# Fitting a nanobody to an FkbM methyltransferase domain

How does a binder grip a surface where small nonpolar side chains lie among acids, arginines and exposed backbone? It has to cover the greasy parts while replacing the water it strips from the polar ones. That is the problem posed by this site on a methyltransferase FkbM domain-containing protein from Sphingomonas. The structures and changes in binding described here all come from computation, and none has been measured.

Target sequence: MLSQGADPATFHISENGDAQIRIETIDAFCAENGIERIDFLKIDTEGHDLEVLKGAVAMLDAGRVVAVQVEAGMNPENTFHIPFEALKAFLEDHGYRLFGFYDQVTEWPTKQPHLRRANPMFVSHEIFSKAR

Starting nanobody: QVQLVESGGGLVQAGGSLRLSCAASGSTIRFFNMGWYRQAPGKQRELVAAISSGGSTDYADSVKGRFTLSRDNAKNTVYLQMNSLKPEDTAVYYCNVYGNREYWGQGTQVTVSS

Structure prediction before any mutation:
């Protein structure tokens, strides 16, 4: 999903009945289109969020993404989403800090009260440490 | 991951010119702000010139009018043109990119003889 900046973009080029899949990283997309800042990046790829983040490392490291929201697995039974710990470790290593959790979903398959999924949002430490 | 390699340093007589290059690899630097710093023996590292991702430049007072900083995003490279060099410009010059993360080059020696 693309909003005020760039989400991962996947597009399909077909020629002579053959299919070529062109997958662009966020970094490549932003470079090609002259996008120098993403105010809000929402990643919702059903288990591929970490791969998307790895394609945005130049934008993330340069502090050009103000806030990023990902979809995180919150317990061991949820093998569908990337574990929260992995997403948190990656984003913190690239200068982000957890802002809050959104869209919490409980463990509905077994009707348990603990979290299955949440959408944590991370903000750029460098940008917000200077701006107050 | 960004790796920075400076080049173009050397020995030059006072009044001469040098052009330093900072070539980046591993990832694009087009989104980063860039700076050149220098450090003379026994002194603290000081900012010489900075260029934003959008191309705005700023210079230390001691080099204004003599040094020109530019970037070439297609070559993933930043340049520092140093004219009217003085013995006081003698230092190791370091290239730096910064944002949420910061990367430094290894440095290149500039020596200006009187």
């Amino acid at each position: 999903m693309l909003s005020q900046g760039a989400d991962p973009a996947t597009f399909h080029i077909s020629e002579n009945g053959d299919a070529q899949i062109r997958i662009e990283t966020i970094d490549a997309f932003c470079a090609e289109n002259g996008i120098e800042r993403i105010d809000f990046l929402k990643i919702d790829t059903e288990g591929h969020d970490l791969e998307v983040l790895k394609g945005a490392v130049a934008m993330l490291d340069a502090g050009r993404v103000v806030a990023v929201q990902v979809e995180a697995g919150m317990n061991p039974e949820n093998t569908f989403h990337i574990p929260f710990e992995a997403l948190k470790a990656f984003l913190e290593d690239h200068g982000y800090r957890l802002f809050g959790f959104y869209d919490q979903v409980t463990e509905w398959p077994t009707k348990q009260p603990h979290l299955r999924r949440a959408n944590p949002m991370f903000v750029s430490h460098e940008i917000f440490s200077k701006a107050r | 991951q960004v790796q920075l390699v400076e080049s173009g340093g050397g020995l030059v007589q006072a009044g001469g010119s040098l052009r330093l290059s900072c070539a980046a690899s591993g990832s694009t630097i087009r989104f980063f702000n860039m700076g050149w710093y220098r450090q003379a023996p026994g002194k603290q590292r000081e900012l010489v010139a900075a260029i934003s991702s959008g191309g705005s430049t700023d210079y230390a007072d001691s080099v204004k009018g003599r040094f020109t900083l530019s970037r070439d995003n297609a070559k993933n490279t930043v340049y520092l043109q140093m004219n009217s060099l003085k013995p006081e410009d003698t230092a190791v010059y370091y290239c730096n990119v910064y944002g949420n993360r910061e990367y430094w080059g290894q440095g290149t020696q500039v020596t200006v003889s009187s």

Numbering runs sequentially along each chain and follows no antibody scheme. Each step makes one or two swaps in the reference, the best design so far.

## T28V/S53Y

What do valine in CDR1 and tyrosine in CDR2 do to the starting design? The pair ranks higher and becomes the reference. V28 packs against target A58, which threonine only grazes. Y53 keeps serine's hydrogen bond to target R64 and adds packing against R64 and E36. Binder N100 gains a hydrogen bond to the backbone of target E126, while binder N33 loses one to R64. The extra packing probably helps, though this step cannot divide the credit.

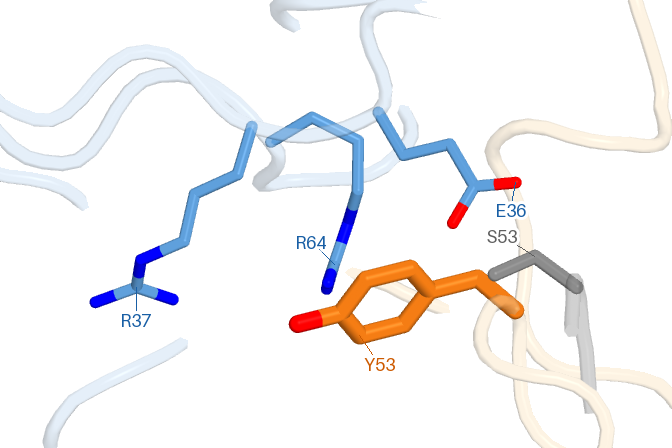
S53Y near target E36, R37 and R64, with the old side chain gray, the new one orange and target residues blue. Only one of the repeated predictions is pictured each time, with dashes for its possible hydrogen bonds; the text follows the consensus of the predictions, so the two can differ.

## R30W/N100L

Can CDR1 and CDR3 each trade a polar residue for a hydrophobic one? The variant ranks far lower, and no reliable pose emerges. In the reference, R30 hydrogen-bonds to the backbone of target A31, and N100 to target S124 and the backbones of L60 and E126. Leucine's side chain cannot make such bonds, a plausible cost, but either swap could be responsible.

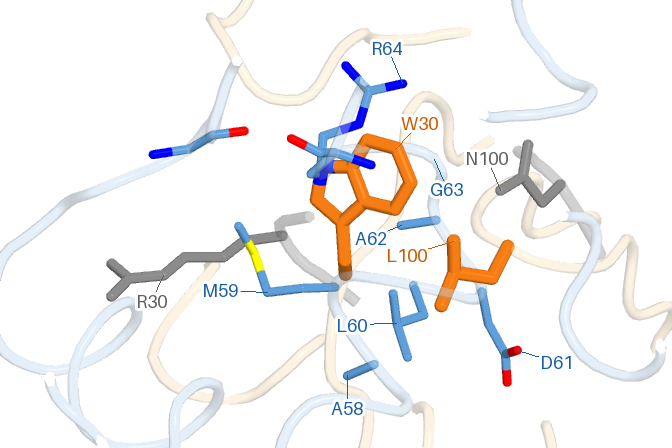
R30W/N100L laid onto the reference pose, with target E36 and A58 through R64.

## Y103W

How does a larger ring fare at the end of CDR3? It is expected to help, and W103 joins the reference. Tyrosine hydrogen-bonds to target D61, whereas tryptophan packs against it. Binder R101 loses a hydrogen bond to the backbone of target D93, so the broader contact seems to outweigh the lost polar bonds.

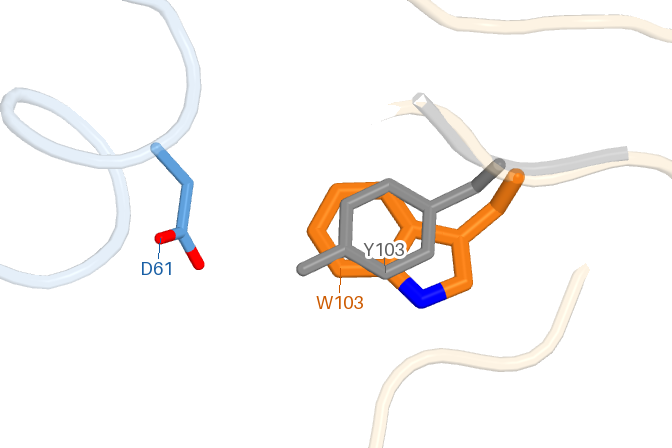
Y103W beside target D61.

## Y53R

What about a positive charge in CDR2? Arginine ranks lower, so Y53 stays. R53 forms a salt bridge with target E126 and a hydrogen bond to the backbone of A62, and binder E102 pairs with target R132. However, the packing on E36 and the hydrogen bond to R64 disappear. R53 also sits close to target R64, whose like charge may offset the gains.

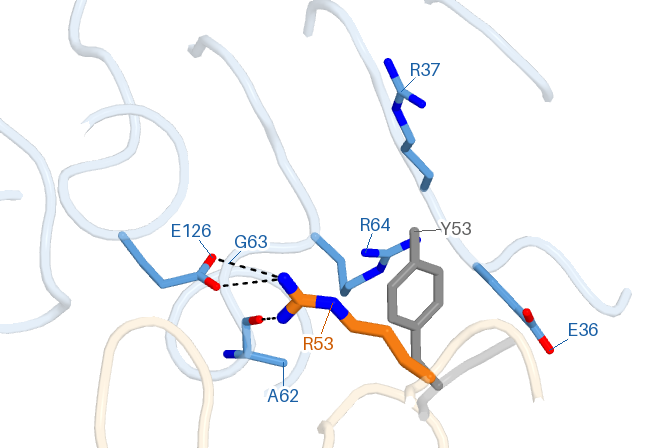
Y53R among target E36, R37, A62, G63, R64 and E126.

## F31L/F32Y

What happens when both CDR1 phenylalanines change? The pair is expected to hurt and is dropped. Binder F31 packs against target D27, C30, A31, A58, M59 and R64. Leucine loses the helix residues D27, C30 and A31 and picks up E36 and A62, while binder V28 and R30 lose their contacts with target A58 and A31. Y32 packs on target D61 and A62 just as F32 does, so suspicion falls mainly on position 31.

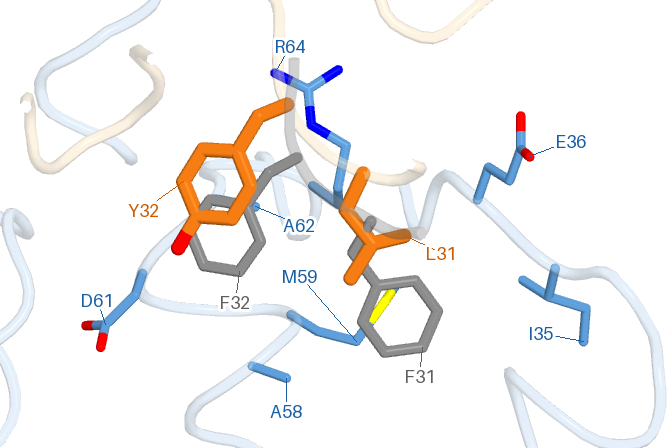
F31L/F32Y with target I35, E36, A58, M59, D61, A62 and R64.

## F31I

Can isoleucine stand in for that ring? On its own, this swap ranks lower, and F31 is kept. Like leucine, I31 leaves target D27, C30 and A31 for E36 and A62, and binder V28 and R30 again lose their usual partners. R30 gains a salt bridge to target E36, apparently too little to compensate. Hydrophobicity alone does not seem to replace the ring's reach.

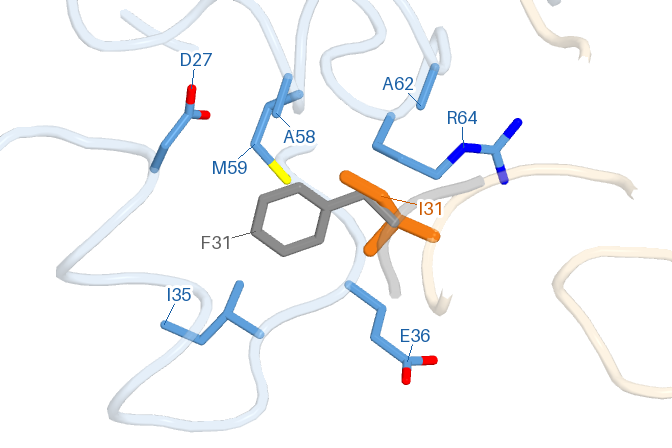
F31I with target D27, I35, E36, A58, M59, A62 and R64.

## F31N/R101K

How do an amide in CDR1 and lysine in CDR3 perform together? They rank far below the reference. N31 packs only against target R64, abandoning the nonpolar patch, and the V28 and R30 contacts go too. K101 keeps arginine's packing and backbone bond with target D61, but trades the salt bridge there for a hydrogen bond to the backbone of D93. The vacated patch is the likelier cause, though both swaps may contribute.

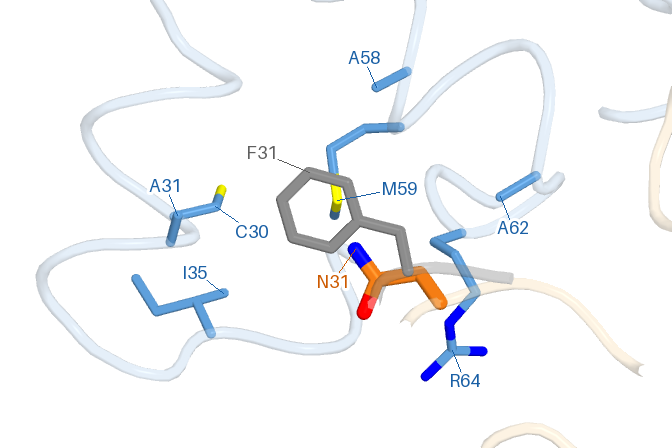
F31N with target C30, A31, I35, A58, M59, A62 and R64.

## F31Y/F32W

What if both CDR1 rings stay aromatic but grow? This is expected to hurt badly, and neither swap is kept. Y31 hydrogen-bonds to the backbones of target D27 and A31, but no longer packs on them or on C30, and binder V28 leaves A58. W32 finds no partners beyond target D61 and A62. The added bulk or the hydroxyl may keep the loop from seating closely.

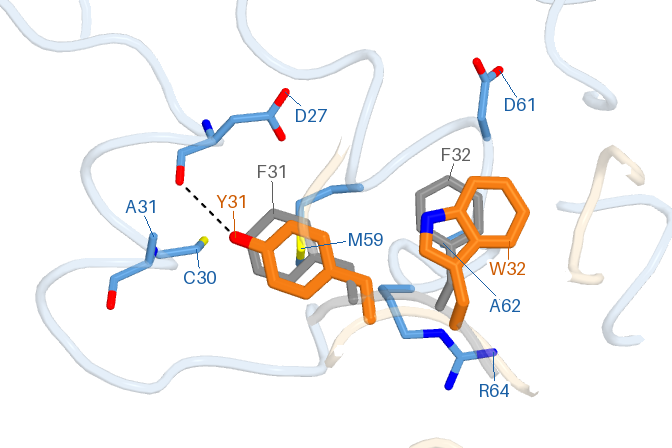
F31Y/F32W with target D27, C30, A31, M59, D61, A62 and R64.

## R30K/F31L

Where does leucine stand with a lysine next to it in CDR1? The design ranks lower and is set aside. K30 gives up arginine's hydrogen bond and packing at target A31 and merely brushes E36. L31 again misses the helix around target C30, while binder V28 and Y53 lose packing on A58 and E36. These losses probably add up, but the swaps cannot be separated.

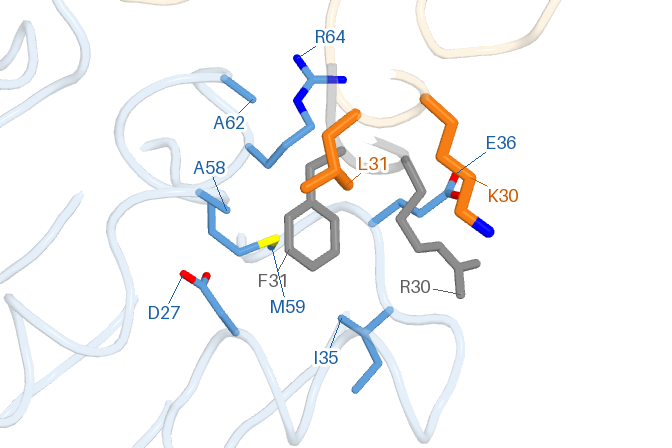
R30K/F31L with target D27, I35, E36, A58, M59, A62 and R64.

## N100Y

Does a ring suit this CDR3 position? Tyrosine ranks far lower, so N100 remains. Y100 packs against target G63, G95, Y96, S124 and E126 and keeps the backbone bond with D61. It forfeits asparagine's hydrogen bonds to S124 and the backbones of L60 and H94. A small amide that satisfies these polar groups appears to be worth much more than a ring covering the area.

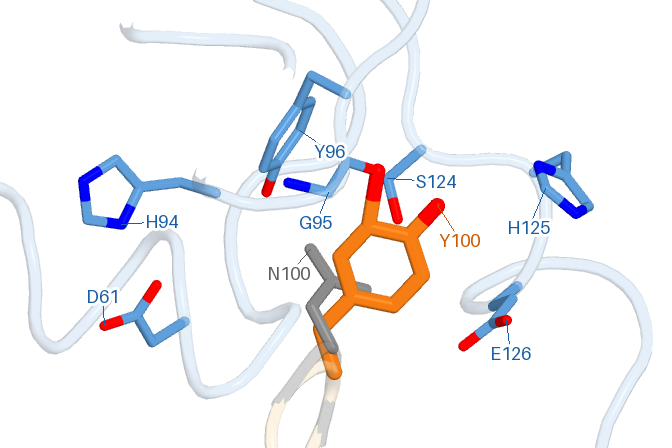
N100Y with target D61, H94, G95, Y96, S124, H125 and E126.

## G54T/Y98W

What comes of larger side chains at these CDR2 and CDR3 positions? Together they rank higher, and both enter the reference. T54, like glycine, scarcely reaches target E36. W98 just grazes target R132, where tyrosine has no lasting contact. Binder E102 gains a salt bridge to R132, which may contribute, but the swapped residues' own contacts explain little.

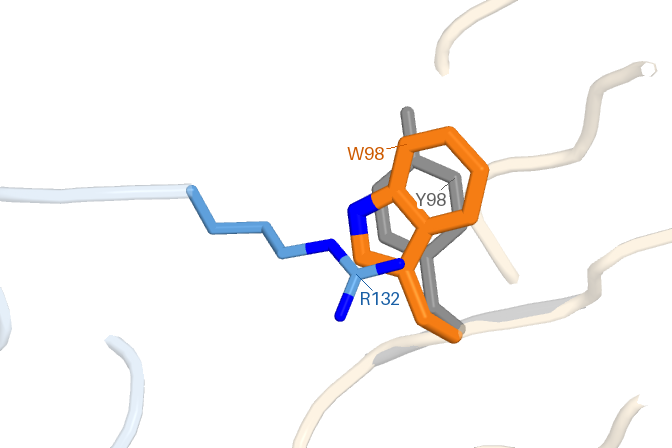
Y98W near target R132.

## N33K

What does a lysine at the end of CDR1 bring? It is expected to hurt and is not adopted. Asparagine hardly meets target E126, while K33 forms a salt bridge with it and hydrogen-bonds to the backbone of R132. Meanwhile binder F31 loses its packing on target R64, and Y53 its packing on E36. The new polar contacts seem to come at the expense of more useful ones.

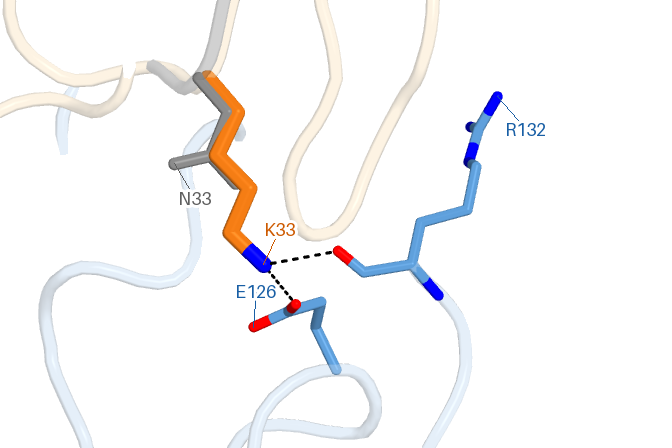
N33K near target E126 and R132.

## F31L/R101K

How does leucine in CDR1 combine with lysine in CDR3? This pairing ranks lower and is discarded. L31 loses target D27, C30 and A31, and the V28 and R30 contacts go with them. K101 moves its salt bridge from target D61 to D93. The penalty is milder than with F31N/R101K, suggesting that leucine preserves useful packing, although the reference has changed in between.

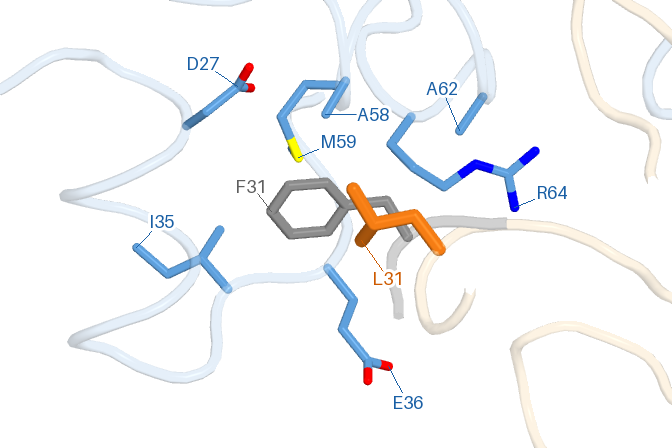
F31L with target D27, I35, E36, A58, M59, A62 and R64.

## F31I with T54 and W98 present

Does isoleucine behave differently in the updated reference? It again ranks lower, leaving F31 in place. I31 exchanges target D27, C30 and A31 for E36 and A62, and binder V28 and R30 shift as before. The preference for phenylalanine thus holds in both backgrounds.

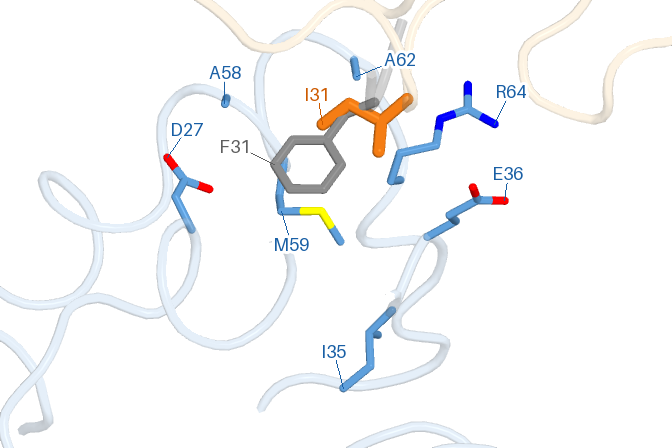
F31I with target D27, I35, E36, A58, M59, A62 and R64.

## N96W

What does tryptophan do at the base of CDR3? The swap is expected to hurt, so asparagine stays. N96 lightly touches target R132, and W96 makes no consistent contact with the target. So small a difference does not explain the outcome.

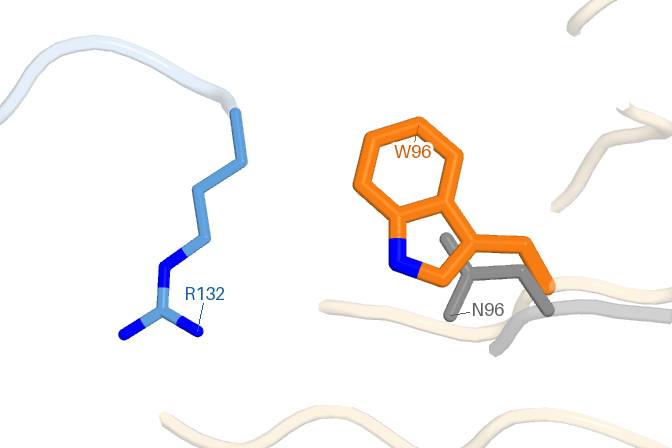
N96W near target R132.

## Y53S

What follows from restoring the original serine in CDR2? The design ranks lower, and Y53 is retained. Serine only skims target E36 and R64, losing tyrosine's packing and hydrogen bond. Binder F31 also loses its packing on R64, and E102 its salt bridge to target R132. This single swap shows that tyrosine earns its place, perhaps partly by steadying other contacts.

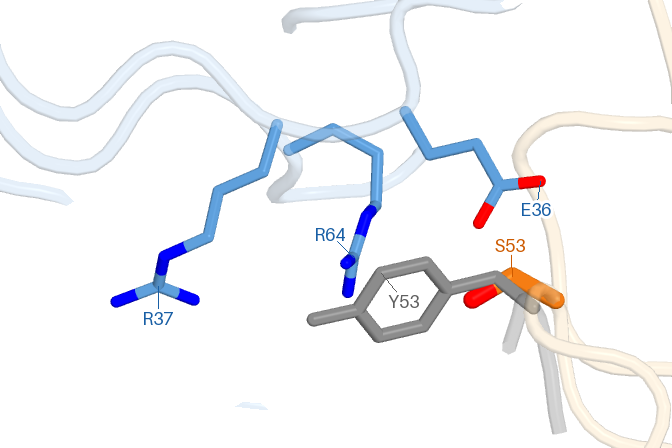
Y53S with target E36, R37 and R64.

## What this target wants

The best design carries T28V/S53Y/G54T/Y98W/Y103W. It ranks far higher than the start, with a moderately confident predicted interface.

Its sequence: QVQLVESGGGLVQAGGSLRLSCAASGSVIRFFNMGWYRQAPGKQRELVAAISYTGSTDYADSVKGRFTLSRDNAKNTVYLQMNSLKPEDTAVYYCNVWGNREWWGQGTQVTVSS

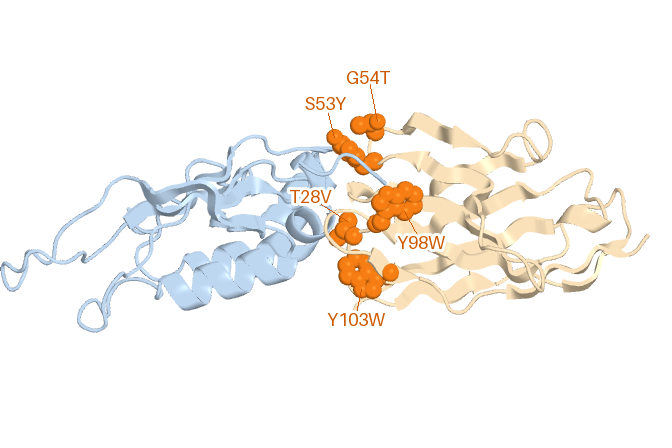
The final complex, with the target pale blue, the binder pale orange and side chains that differ from the start as orange spheres.

The predictions favor phenylalanine at binder position 31, reaching from target C30 and A31 to A58 and M59, and a small amide at 100 to hydrogen-bond with target backbone and S124. They favor tyrosine at 53 against target E36 and R64, and tryptophan at 103 against D61. Binder V28, R30, F32 and R101 add contacts, and T54 and W98 are carried along, but none of these is tested alone.

The predictions disfavor aliphatic or polar replacements at 31, a bulky ring at 96 or 100, and arginine at 53 beside target R64. They also warn against gaining a salt bridge at the cost of established packing, as lysine at 33 does.